User: An arginine stands on a strand of the bacterial isochorismatase family protein YecD, at a site it shares with several exposed glycines. I have a 63-residue minibinder for that surface.

Target: MSDMNNVRSPGLLGATQTTLFVIDIQERMLPHIHRGDDVVARCGMLVTGAKMLGIPVIATEQYPQGLGATVPALRELLPAELPSKKRFSAAAASGLLPVGERDDGRDRVLLCGIETHVCVLQTAFDLVSLGYRVGVAADAVSSRRDFDHDLALQRMRDSGIDLVSSEGALFEWCETAEHPAFKQISALVKEN

Starting binder: MEDDAREILRALLDAKRNGEDLYEAFAPFAKRASRDAGDDEDRRESLRELFVIAVRVIGELQR

The two are predicted to dock like this:
């Protein structure tokens, strides 16, 4: 429990309030994505770190018959079968309830995945409509072209959606070097 | 929607006047309004729109 000499800003991410949401990181999409390999690496680091910190991870696939399955690097970290969708917004497929229907205090969602200006952006706005505080790991999202990616990030930031880095999110969740998982989080970050 | 909108606007304006975190004003409202709406589809639809408006206002006020 916090003591009176320690303050923590509500603006920082917390491990007990956040769900990590990985959107549509699929085999046939990635060859066309700017920084695709980096995005996969950032998403893998986030998923691995979230598991170390007890943070729930959910993921979706867009039309996997046409766009392929989630890439092998992430598939090993995620459930064997993932909800699929043909809508660009992943909100309905996610199973996330309107925020008032939750009883676990998880009113924040951190998004990563592709494409920034399509499924990520539309999911972000729909989750805001469900009452969540939404953030995007800006280095763990991308699009085919930088212009669409940059414009989408700007639009989301201007609309009250938080932008963070994947490494920054891990350390916000970890909070302190005294955390039992700190050495694992630190090693994870150094290897990525 | 009128009552919900008045409530959140007052909360956001009070938080800004007091220098408080605007999302801290939004979060309790969003949880309570979402829960109280239950299966009232008209109120749920109104809240979906209001939440986007409120979060956009937070973004504008933080610039």

How do they meet?

Model: Every structure and outcome here is computed by a model, not measured in an assay. The binder's second helix runs from target Arg133 to Val99 and Gly100, and its third helix covers target Val128 through Gly131 and Gly160. A binder loop touches target Pro10.

User: What does Phe26Leu do in the binder's second helix?

Model: Predicted affinity is lower, so the start remains the running best. Phe26 only grazes target Gly131, and leucine makes no lasting contact. Binder Tyr23 gains packing against target Gly160, while binder Arg48 loses its backbone hydrogen bond to target Ser129. The larger ring may help position the binder's own helices.

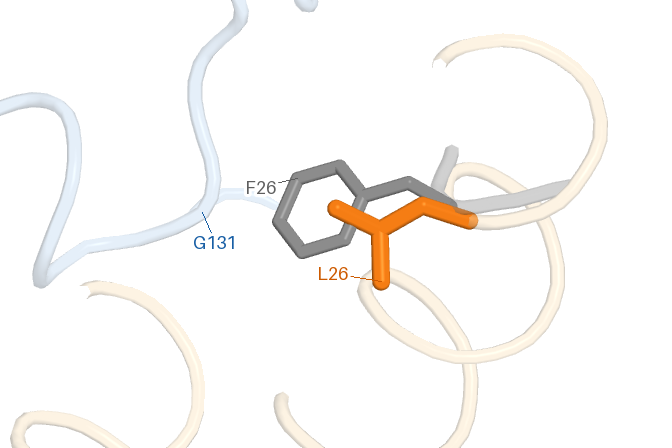
Phe26Leu beside target Gly131, with the old side chain gray, the new one orange and the target blue. Throughout, dashed lines are the polar contacts of just the one model drawn; only those that persist from model to model count as bonds in the text.

User: And Ser34Trp, further along that helix?

Model: Predicted affinity is about the same, and the mutation is not kept. Serine hydrogen-bonds to the backbone of target Gly100; tryptophan instead lies against target Pro98, Gly100 and Glu101, bonding to the glutamate. Among other shifts, binder Lys31 loses its salt bridge to target Asp107, so gains and losses may cancel.

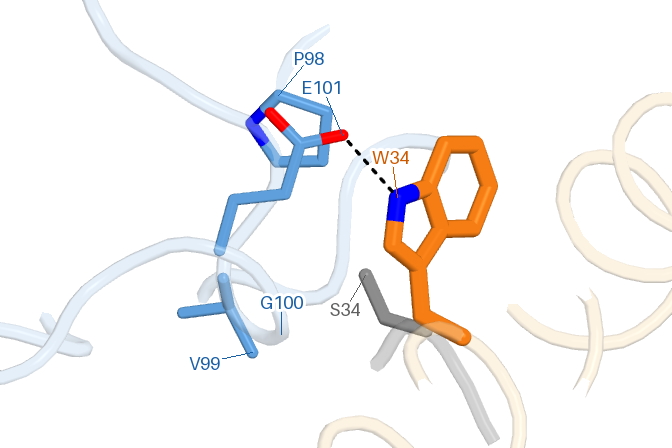
Ser34Trp with target Pro98 through Glu101.

User: What about Val55Gln in the third helix?

Model: By the model, this design is less likely to bind, so valine stays. Valine rests on target Val128 and Gly160. Glutamine keeps the first contact, loses the second and hydrogen-bonds to the backbone of target Tyr132. That bond probably does not repay putting a flexible polar group where a compact nonpolar one fits.

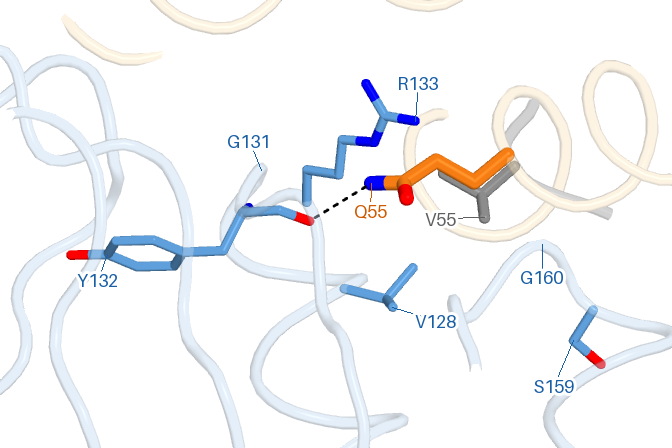
Val55Gln near target Val128, Tyr132 and Gly160.

User: How does Tyr23His fare, early in the second helix?

Model: Predicted affinity is higher, and this design becomes the running best. Both rings lie against target Arg133 and hydrogen-bond to the backbone of target Gly160, so the contacts do not explain the gain. The smaller ring may simply fit more comfortably.

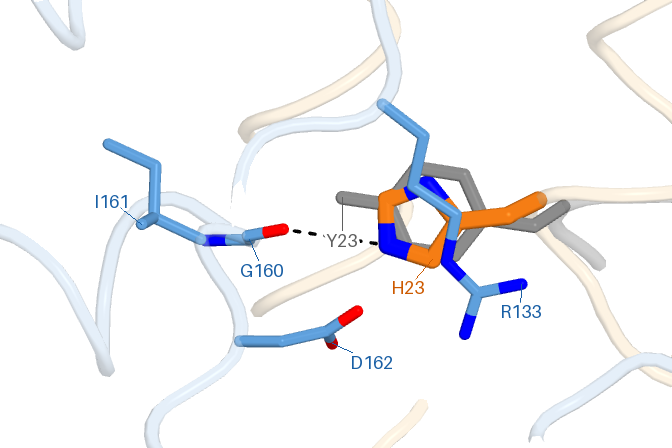
Tyr23His with target Arg133, Gly160 and Asp162.

User: With His23 in place, what does Phe51Tyr do in the third helix?

Model: Predicted affinity is much lower, and phenylalanine is retained. Either ring covers target Ser129, Leu130 and Gly131, so no lost contact accounts for the drop. One possibility is that the added hydroxyl is shielded from water without finding a partner.

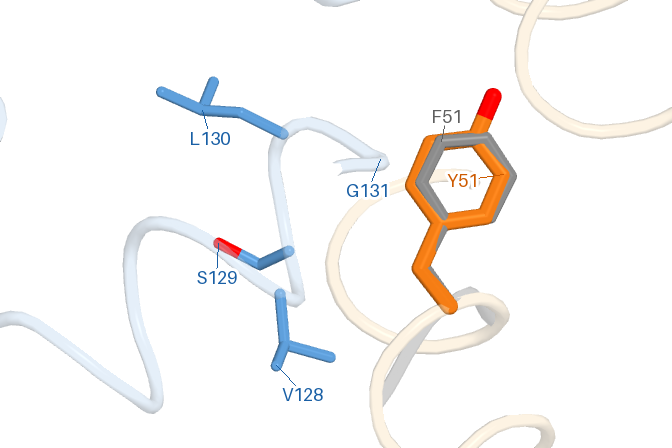
Phe51Tyr against target Val128 through Gly131.

User: And Lys31Arg in the second helix?

Model: The model finds it about as likely to bind, so lysine stays. Lysine touches target Val99 and forms a salt bridge with target Asp107, whereas arginine keeps only the valine contact. That charge pair seems to contribute little, as is common when water competes for both partners.

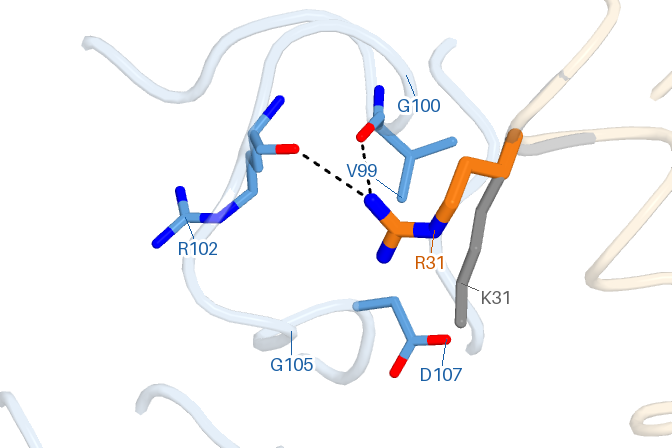
Lys31Arg near target Val99 and Asp107.

User: What happens with Gln62Arg, at the end of the third helix?

Model: The design is more likely to bind, by the model, and Arg62 joins His23 in the running best. Glutamine has no stable partner on the target. Arginine, longer and positively charged, forms a salt bridge with target Asp162 and a hydrogen bond to the backbone of target Gly160. These plausibly outweigh the loss of binder Arg48's backbone bond to target Ser129.

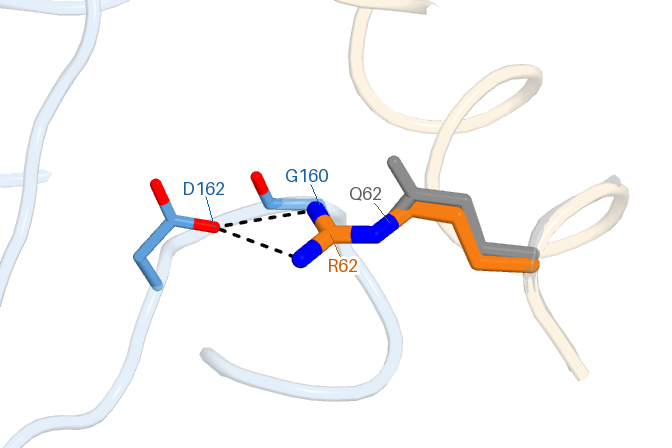
Gln62Arg with target Gly160 and Asp162.

User: What does Phe51Tyr do on this new background?

Model: Predicted affinity is again lower, and the running best stands. Tyrosine still covers target Ser129 through Gly131, just as phenylalanine does. A penalty on both backgrounds suggests that the hydroxyl itself suits this patch poorly.

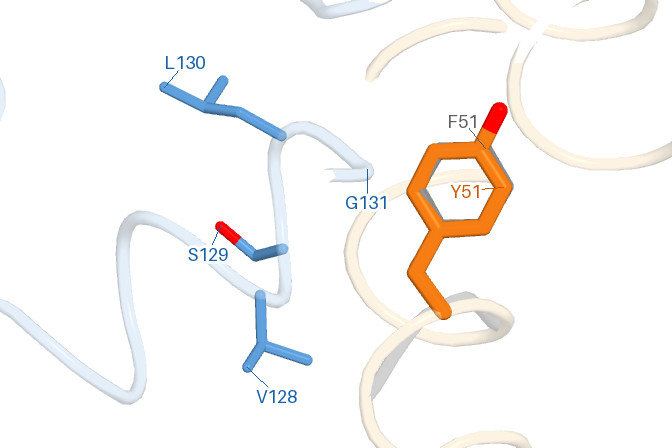
Phe51Tyr in the Arg62 design, beside target Val128 through Gly131.

User: How about Asn18Asp in the first helix?

Model: Predicted affinity holds level, and asparagine remains. Neither residue holds a contact with the target, so the added negative charge has no evident partner there.

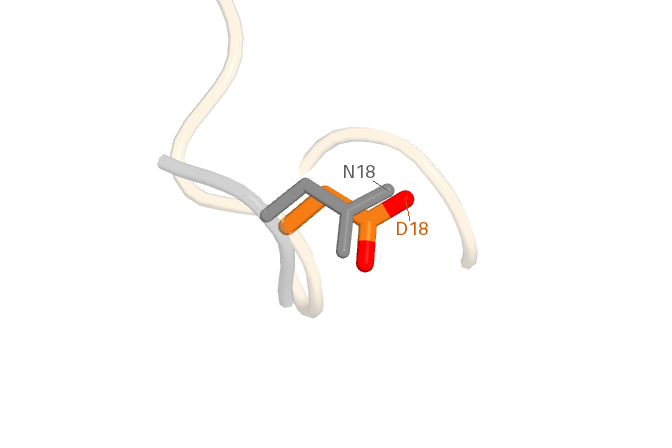
Asn18Asp, with no target residue close enough to draw.

User: And Ala27Gln in the second helix?

Model: There is no real change in predicted affinity, so it is not carried forward. Alanine just brushes target Asp107. Glutamine hydrogen-bonds to the backbone of target Gly131, and binder Ser34 gains contact with target Val99. The cost of ordering a long side chain and stripping away its water may offset the new bond.

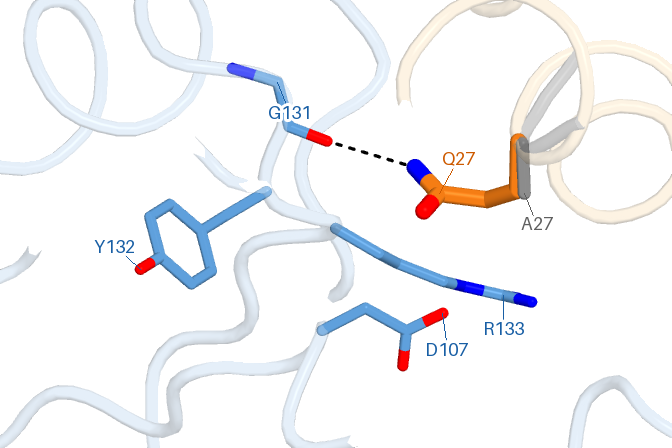
Ala27Gln near target Asp107, Gly131 and Arg133.

User: What does Ser34Val do?

Model: The model makes this design far less likely to bind, and serine stays. Valine touches target Gly100 but has no hydroxyl to bond with its backbone. Glycine leaves its backbone unusually accessible, and nonpolar contact alone appears to be a poor substitute for that bond.

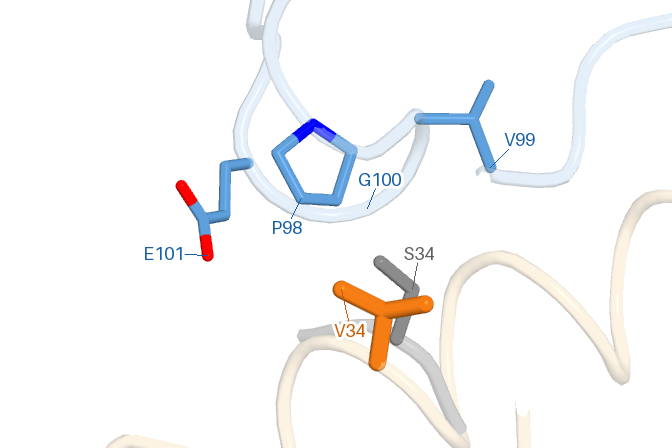
Ser34Val beside target Pro98 through Glu101.

User: And Ser34Trp, now that the binder carries Tyr23His + Gln62Arg?

Model: Here predicted affinity is lower, so it is set aside. The bond to target Gly100 disappears, and tryptophan touches target Pro98 and Leu130, bonding to the backbones of target Ser129 and Leu130. Binder Arg48 regains its bond to target Ser129, but binder Phe51 loses contact with target Leu130. Replacement hydrogen bonds may explain why tryptophan costs less than valine, while disturbing binder Phe51 may explain why it no longer breaks even.

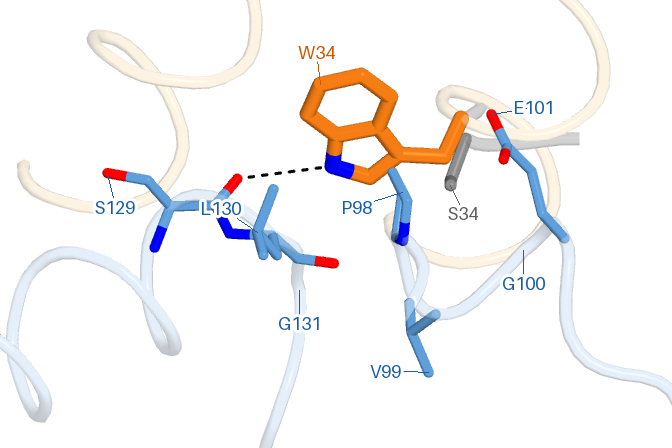
Ser34Trp among target Pro98, Gly100, Ser129 and Leu130.

User: What about Phe51Thr?

Model: Predicted affinity falls sharply, leaving the running best unchanged. Threonine reaches target Ser129 but not Leu130 or Gly131. Although binder Ala30 picks up target Gly131, binder Lys31 loses packing against target Val99 and Asp107, and binder Arg44 loses its salt bridge to target Glu101. Together with the tyrosine results, this suggests that the position needs both bulk and a nonpolar tip.

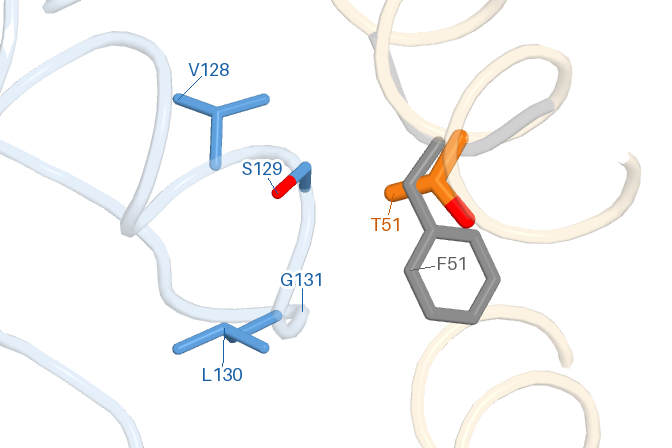
Phe51Thr against target Val128 through Gly131.

User: How does Asp21Gln fare, in the loop before the second helix?

Model: It is much less likely to bind, by the model, and aspartate is kept. In the running best, Asp21 touches target Pro10, hydrogen-bonds to the backbone of target Gly11 and forms a salt bridge with target Arg133. The glutamine design cannot be placed reliably on the target, so its contacts are unknown. A longer, neutral side chain would give up the charge pairing, which may be what anchors this loop.

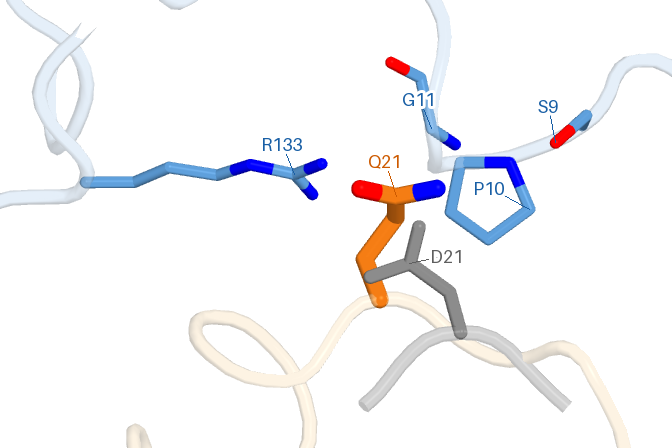
Asp21Gln laid onto the earlier design's pose, near target Pro10, Gly11 and Arg133.

User: And Asp42Glu in the third helix?

Model: Predicted affinity is essentially unchanged, and the mutation is left out. It keeps the charge and lengthens the side chain at a position where neither residue steadily engages the target.

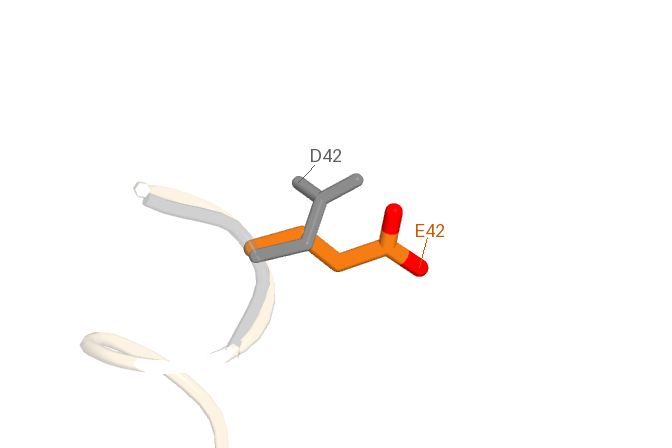
Asp42Glu, with no target residue near enough to show.

User: Which design is best overall?

Model: It is Tyr23His + Gln62Arg, with much higher predicted affinity than the start and a confidently modelled interface.

Its sequence: MEDDAREILRALLDAKRNGEDLHEAFAPFAKRASRDAGDDEDRRESLRELFVIAVRVIGELRR

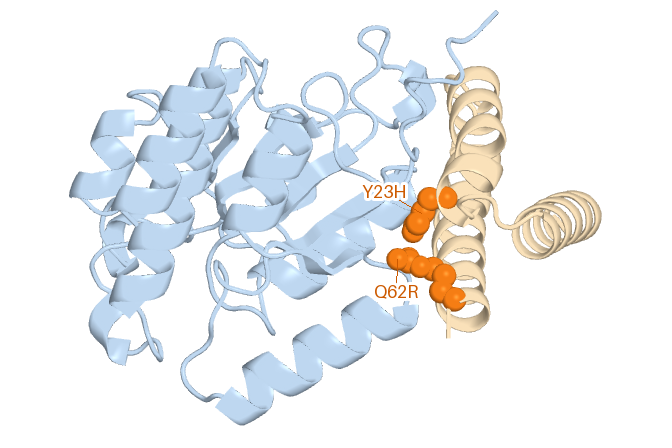
The whole complex, with the target pale blue, the binder pale orange and binder His23 and Arg62 as orange spheres.

User: What does this target want from a binder?

Model: The predictions favor nonpolar packing surrounded by polar groups that reach the target's exposed backbone. Binder position 51 does best as phenylalanine over target Ser129 through Gly131, and position 55 as a compact valine against target Val128 and Gly160.

Around target Arg133, they favor a short acidic side chain at binder position 21 and histidine over tyrosine at 23. Arginine at binder position 62 suits target Asp162 and the Gly160 backbone, while a small hydroxyl at binder position 34 suits the backbone of target Gly100. Binder Phe26 is preferred to leucine despite its slight contact.

The predictions argue against adding a hydroxyl or shrinking to threonine at binder position 51, against glutamine at 21 or 55, and against valine or tryptophan in place of Ser34. Conservative changes away from the interface make little difference, and an extra hydrogen bond does not by itself ensure higher predicted affinity.